The target is the toxin co-regulated pilus biosynthesis protein Q C-terminal domain-containing protein from Alcaligenaceae.

Target sequence: MDTTGADALKSLPTPIVLKRIWRLGPQDKTVRQALARWAKDANWTFGPEQWEVAFDLPIEASADFPAASFEEATQALTSSIALTDSPVRPCFYANKVLRIIPFNQSCDRTASPTARP

Starting nanobody, numbered sequentially along the chain: QVQLVESGGGLVQAGDSLRVSCAGSGFTLSKLPMGWFRQAPGKEREFVASINSLDATVYADSVRGRFTISRDNAESMMYLQMNSLKPEDTAVYYCAAGKRLFFLSNPRVSADYWGQGTQVTVSS

Modelled complex:
Amino acid sequence: MDTTGADALKSLPTPIVLKRIWRLGPQDKTVRQALARWAKDANWTFGPEQWEVAFDLPIEASADFPAASFEEATQALTSSIALTDSPVRPCFYANKVLRIIPFNQSCDRTASPTARP
Amino acid sequence: QVQLVESGGGLVQAGDSLRVSCAGSGFTLSKLPMGWFRQAPGKEREFVASINSLDATVYADSVRGRFTISRDNAESMMYLQMNSLKPEDTAVYYCAAGKRLFFLSNPRVSADYWGQGTQVTVSS
């Protein structure tokens, strides 16, 4: 049987995922500030209370991160940082809040030092 | 270990293009940032470009827009496509790898592994 019925499952196209270039550089000064800029552009919340590590990560050169979304770009950035001596963990919440926490901690941590929820 | 072998250097004229390649073997290179450095006679070795395992890239200002770094993890290869070459690009080009070879550290002190180099000469 050489009918097209046996090939019907192959007629669906693979979705095309468009990527853009998420850029940071020395003009951002630090990774925290670059993430704040990316978050603002993507309508995500990332303010001073959501950077929950005690150190800064200064940017020494411009870097390009191809990614289809803010979440993917942030994951690529933090995964690149995990290759260093100062790894951090991104936590993405359904209300579009990003937290950056120490790499060895859980994203469901609730011990925020603020009155915020 | 890790072994890095460059190829593709040569003599070209100003304005020409040239592609240099780095063949990698040993440790899983798809997990390491890789990059290119160059050293002209009488000068210190300088950073050119790097790419990490997620295809994020860094370029020195002097080559941004003219040079393109890429990698092919299936073939364990890294490439540097050099367009619009100038006599100032004349140097020995070194392949390098290291977990800190990216944007948060001085790349020269961050590379753990080095190739032997390939000569690129741009005349006129």
């Amino acid at each position: 049987m050489d009918t097209t019925g046996a090939d019907a499952l192959k007629s669906l196209p693979t979705p095309i995922v468009l990527k853009r270039i998420w850029r940071l550089g020395p003009q951002d000064k630090t990774v925290r500030q670059a993430l704040a800029r990316w978050a603002k552009d993507a309508n995500w919340t990332f303010g001073p209370e959501q950077w929950e590590v005690a150190f800064d990560l200064p940017i020494e050169a411009s870097a390009d991160f191809p990614a289809a979304s803010f979440e993917e770009a942030t994951q690529a950035l933090t995964s690149s940082i995990a290759l260093t001596d100062s790894p951090v963990r991104p936590c993405f919440y359904a209300n579009k809040v990003l937290r950056i926490i120490p790499f060895n901690q859980s994203c469901d941590r609730t011990a925020s030092p603020t009155a915020r929820p | 270990q890790v072994q890095l072998v460059e190829s593709g250097g040569g003599l070209v004229q100003a304005g020409d293009s040239l592609r240099v390649s780095c063949a990698g073997s040993g440790f899983t290179l798809s997990k390491l940032p890789m990059g290119w450095f160059r050293q002209a006679p009488g000068k210190e070795r300088e950073f050119v470009a790097s790419i990490n395992s997620l295809d994020a890239t860094v370029y020195a200002d002097s080559v941004r827009g003219r040079f393109t770094i890429s990698r092919d993890n299936a073939e364990s290869m890294m490439y540097l496509q050099m367009n619009s070459l100038k006599p100032e690009d004349t140097a020995v080009y070194y392949c390098a790898a290291g977990k800190r070879l990216f944007f948060l550290s001085n790349p020269r002190v961050s590379a753990d592994y080095w190739g032997q180099g390939t000569q690129v000469t741009v005349s006129s």

Nothing here was measured; all structures and binding effects are computed predictions.

## Step 1: A56→G + F103→W

Against the starting design, A56→G + F103→W lost on predicted affinity. In the binder's CDR2, A56 had rested on target F65. In CDR3, F103 had nestled among target L24, I59, A61, A63, F65 and L77, with backbone hydrogen bonds to E60 and A61. The variant could not be placed reliably. Glycine removes a contacting methyl and tryptophan may be too bulky, so either could be responsible.

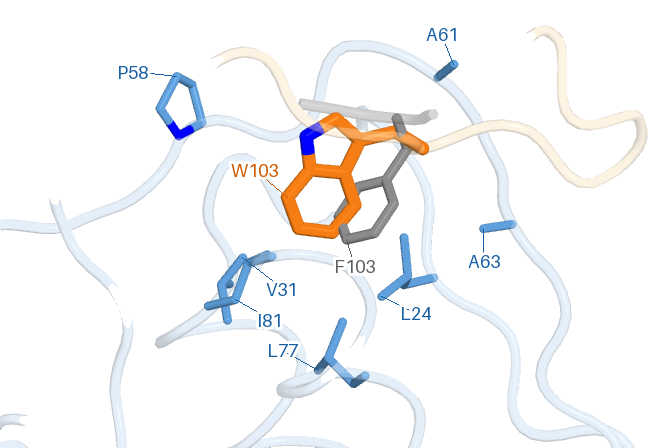
F103→W near target L24, A61, A63 and L77, with the old side chain gray, the new one orange and target residues blue. Only one of the repeated predictions is pictured each time, with dashes for its possible hydrogen bonds; the text goes by what most predictions agree on, which may be fewer bonds.

## Step 2: L101→G + F102→G

With L101→G + F102→G, the predicted grip on the target loosened. In CDR3, L101 had no stable contact, while F102 lay against target A63, F65 and S80. No dependable binding mode emerged, perhaps because consecutive glycines made the loop too flexible.

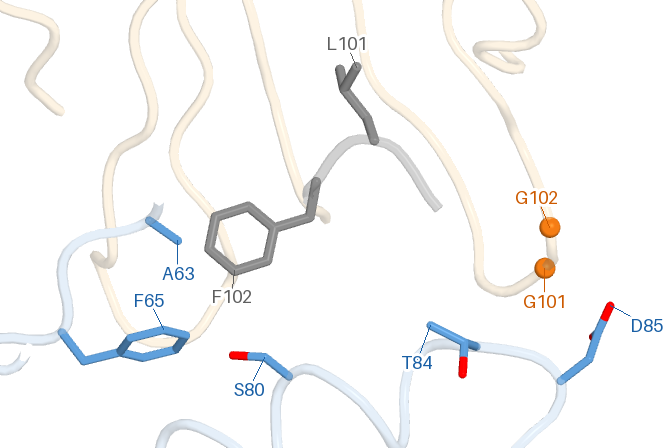
L101→G + F102→G laid onto the earlier pose, near target A63, F65 and S80.

## Step 3: F102→Y + F103→L

The thing to know about F102→Y + F103→L is that it weakened the modelled interaction. Tyrosine added a hydroxyl to a ring facing target A63, F65 and S80, and leucine shrank the neighboring side chain. The complex was too uncertain to show which mattered.

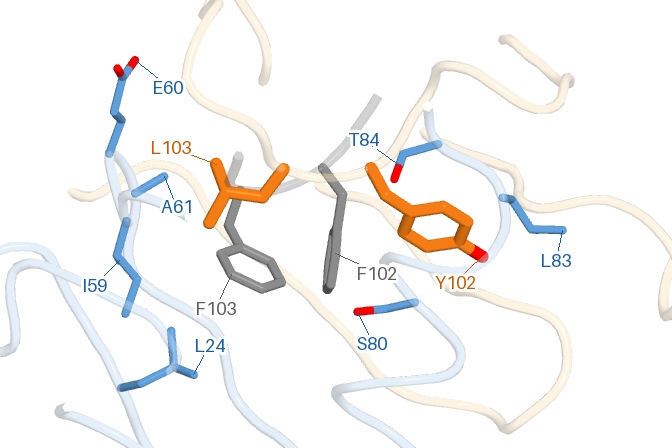
F102→Y + F103→L near target L24, I59, A61 and S80.

## Step 4: F103→L

With F103→L alone, predicted affinity decreased relative to the starting design, again without a trustworthy pose. This substitution could therefore account for step 3's loss. Leucine is hydrophobic too, but probably cannot fill the space between target L24, F65 and L77 as a flat ring does.

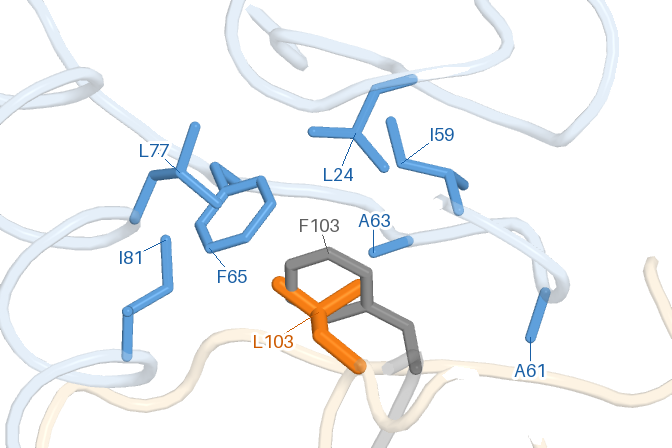
F103→L among target L24, A63, F65 and L77.

## Step 5: L54→V + F102→G

Against the starting design, L54→V + F102→G won on predicted affinity by a wide margin. In CDR2, V54 kept leucine's contact with A76 on the target helix, while G102 gave up the ring's contacts. Binder F103 picked up target S80 and lost its packing against I59 and A61.

Removing one ring may have let the other settle against the helix, although the credit cannot be divided between the substitutions. Evidently F102 was dispensable here, with L101 retained. This pair was carried forward as the best design so far.

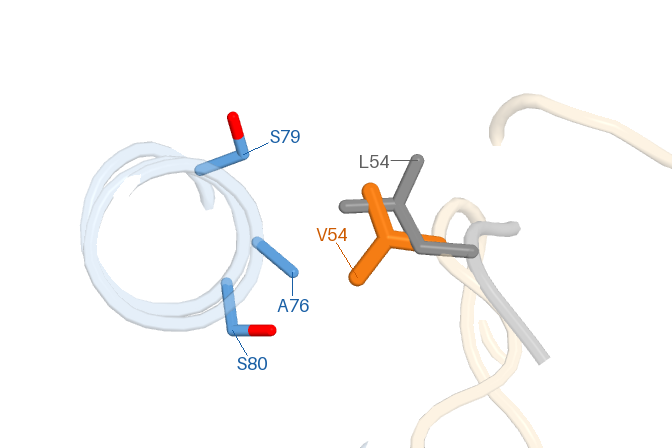
L54→V beside target A76, S79 and S80.

## Step 6: K99→N

The modelled grip of the K99→N variant loosened sharply. K99, in CDR3, had only grazed target L83, yet asparagine left no credible pose. That faint contact hardly explains the loss; lysine's length or charge may help support the loop.

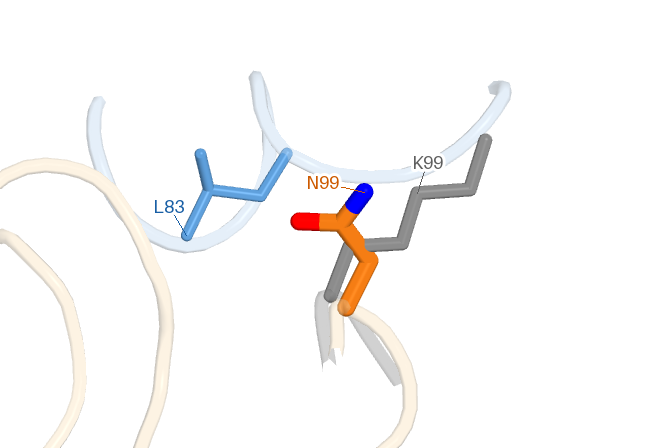
K99→N laid onto the earlier pose, near target L83.

## Step 7: S53→V + P107→T

S53→V + P107→T greatly weakened the predicted interaction. CDR2 position 53 brushed target L83 both before and after, and CDR3 position 107 had no lasting contact either way. The contacts give no explanation, though losing proline's rigidity might unsettle CDR3.

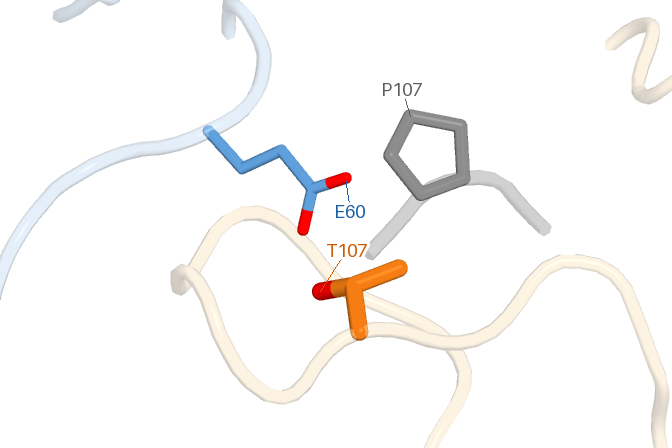
P107→T near target E60, with the old binder laid onto the new pose.

## Step 8: F103→M

With F103→M, computed affinity fell far below the best design so far. F103 had contacted target L24, A63, F65, L77 and S80; methionine met L83 instead and lacked the backbone bonds to E60 and A61.

The binder shifted, with Y59 and R64 reaching target S62, and L104 trading target L57 for L24. Binder P33 also lost target L83. As with leucine, hydrophobicity alone seemed unable to replace phenylalanine's shape.

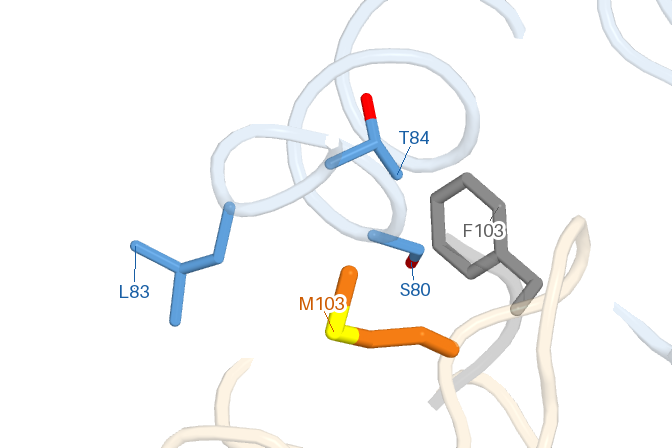
F103→M near target S80, L83 and T84, with the old binder laid onto the new pose.

## Step 9: T57→D

Against the best design so far, T57→D lost heavily on predicted affinity. T57, in CDR2, had made a backbone hydrogen bond with D64 on a target strand. Aspartate gave no reliable pose, plausibly because it brought a negative charge beside that acidic residue.

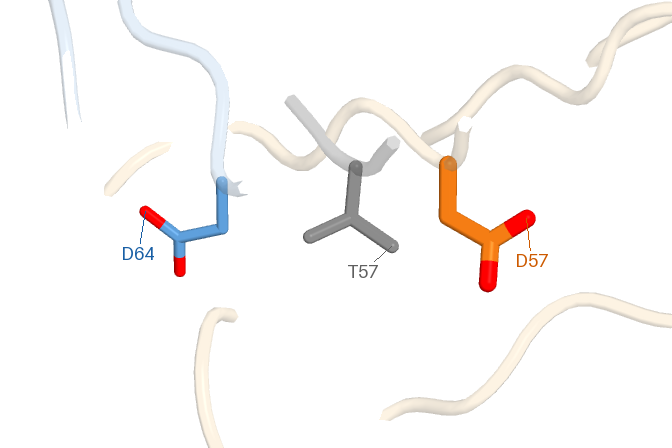
T57→D beside target D64.

## Step 10: L32→Y + L101→G

With L32→Y + L101→G, the predicted grip became much looser and the placement uncertain. Neither L32 in CDR1 nor L101 in CDR3 had consistently touched the target, so lost contacts do not explain it. This recreated step 2's double glycine, but the tyrosine could also be responsible.

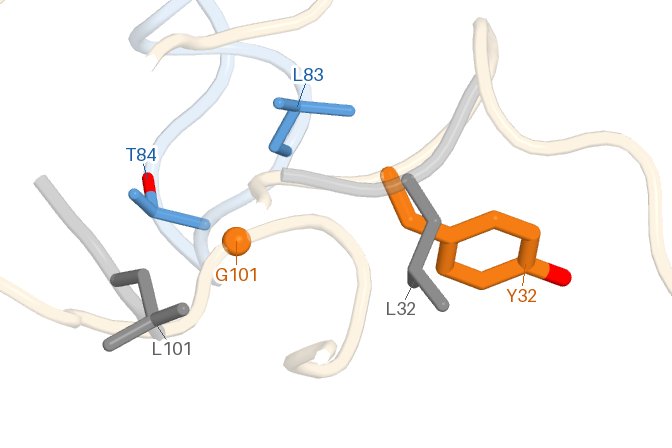
L32→Y + L101→G laid onto the earlier pose, near target L83 and T84.

## Step 11: S53→V + N106→I

The thing to know about S53→V + N106→I is that it severely weakened the modelled interaction. Binder S53 had skimmed target L83, and N106 in CDR3 had skimmed target E60. Neither replacement held a contact, and binder P33 lost target L83. The added hydrophobic groups apparently found no partner, though their separate effects are unknown.

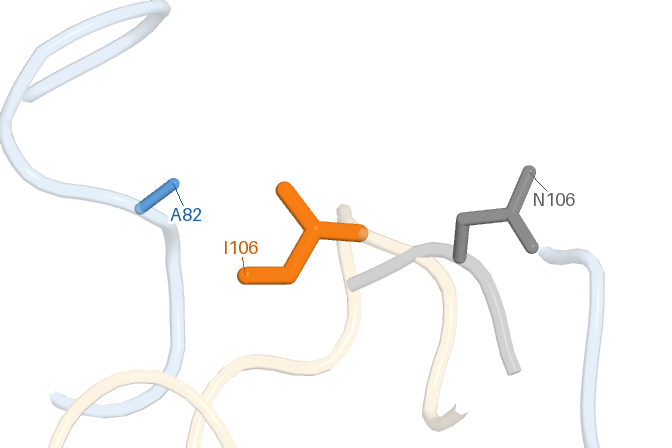
N106→I near target A82, with the old binder laid onto the new pose.

## Step 12: S110→D + A111→Y

With S110→D + A111→Y, predicted affinity dropped steeply relative to the best design so far. Neither CDR3 residue had a regular partner on the target, and the variant had no convincing pose. The added charge or bulk may have disturbed the loop, but the contacts cannot say.

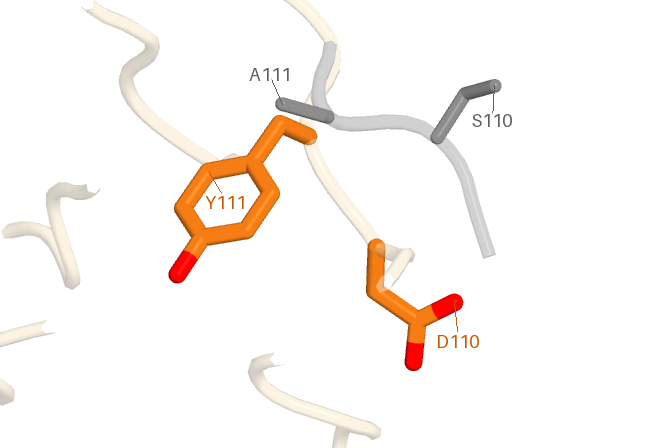
S110→D + A111→Y laid onto the earlier pose, with no target residue close enough to draw.

## Step 13: N106→V

Against the best design so far, N106→V lost by a large margin on predicted affinity. Asparagine's light touch on target E60 disappeared, and the backbone bond to E60 passed from binder F103 to L104. F103 also lost target L24, and binder P33 lost target L83. Together with step 11, this suggests that branched hydrophobic residues at 106 disturb the loop's alignment.

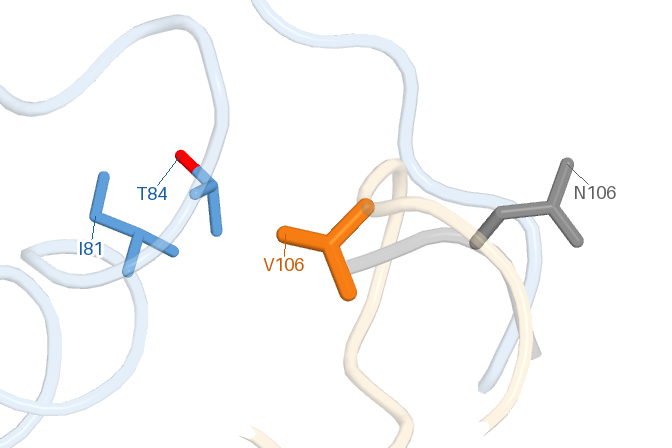
N106→V near target I81 and T84, with the old binder laid onto the new pose.

## Step 14: T57→M

The predicted grip of the T57→M variant tightened. Methionine kept threonine's backbone bond to target D64 and added packing against D64 and P66. A long, uncharged side chain can probably lie along this strand without the repulsion suspected for aspartate.

Binder K99 and L104 also gained packing on target L83 and I81, respectively, although binder R64 came near the like-charged target R23. T57→M was carried forward into the best design so far.

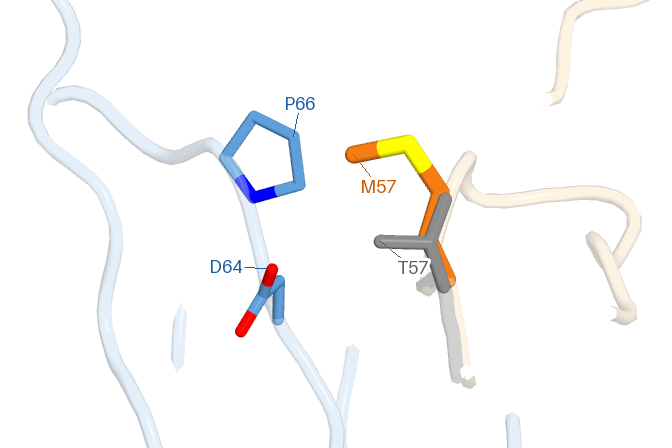
T57→M beside target D64 and P66.

## Step 15: M57→T + S105→T

M57→T + S105→T weakened the predicted interaction a great deal. Binder M57 had packed against target D64 and P66, while S105 in CDR3 had made two hydrogen bonds to the backbone of target P58 and rested against E60. The variant had no dependable pose. Since T57 had supported one in step 5, suspicion falls on T105, whose extra methyl may crowd the target loop.

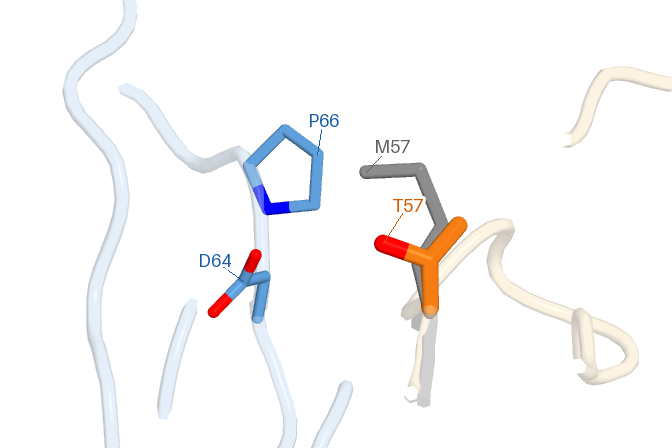
M57→T laid onto the earlier pose, near target D64 and P66.

## Step 16: V54→S + A56→R

With V54→S + A56→R, computed affinity sank well below the best design so far, and the binder could not be placed with confidence. V54 had touched target A76, and A56 had touched target F65. Both nonpolar contacts probably suit these replacements poorly, serine being polar and arginine large and charged, but neither was tried alone.

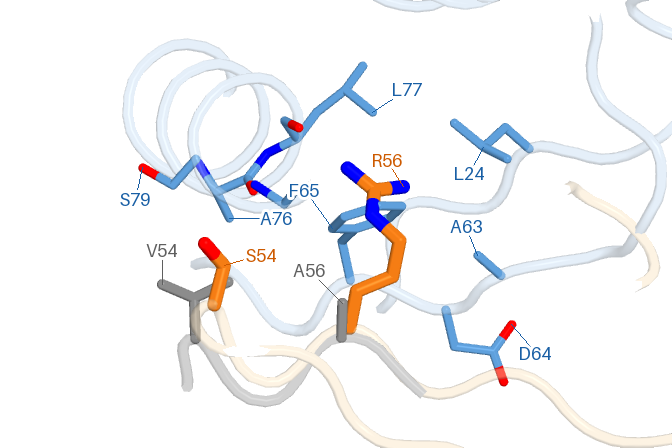
V54→S + A56→R laid onto the earlier pose, near target F65, A76 and S80.

## What this target wants from a binder

The overall best was the step 14 design, carrying L54→V + T57→M + F102→G. Its predicted binding was far better than the start's, with a moderately confident interface.

Final sequence: QVQLVESGGGLVQAGDSLRVSCAGSGFTLSKLPMGWFRQAPGKEREFVASINSVDAMVYADSVRGRFTISRDNAESMMYLQMNSLKPEDTAVYYCAAGKRLGFLSNPRVSADYWGQGTQVTVSS

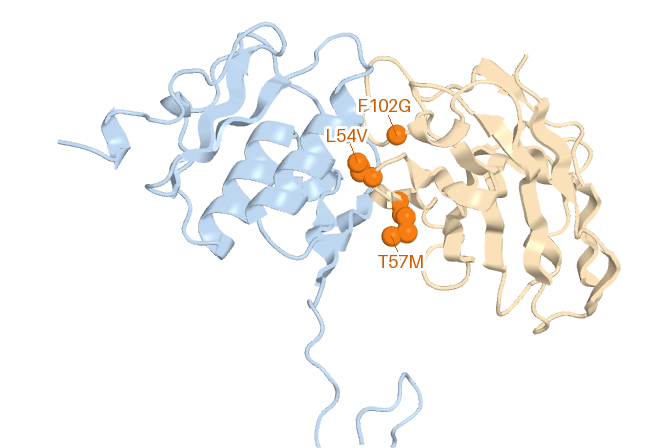
The final complex, with the target pale blue, the binder pale orange and side chains that differ from the start as orange spheres.

The predictions favor phenylalanine at binder position 103, seated among target L24, A63, F65, L77, S80 and I81, with backbone bonds to E60 and A61. Leucine and methionine each fared worse there, as did tryptophan in a pair. Alongside it, the best model has binder L104 covering target L57 and I81, and a small S105 bonding to target P58. Position 102 needed no ring when glycine came with V54.

In CDR2, they favor methionine at 57, reaching target P66 while its backbone pairs with D64. Compact nonpolar residues at binder 54, 56 and 58 meet target A76, F65 and A63, respectively. Around these, binder N52 hydrogen-bonds to target S80, framework R64 forms a salt bridge with target D64, and binder P33 and K99 flank target L83.

The predictions argue against aspartate at binder 57, asparagine at 99 and branched hydrophobic residues at 106. From paired substitutions, they also caution against threonine at 105 and consecutive glycines at 101 and 102. Even CDR3 residues with little direct contact were costly to change, probably because they hold the contacting residues in place.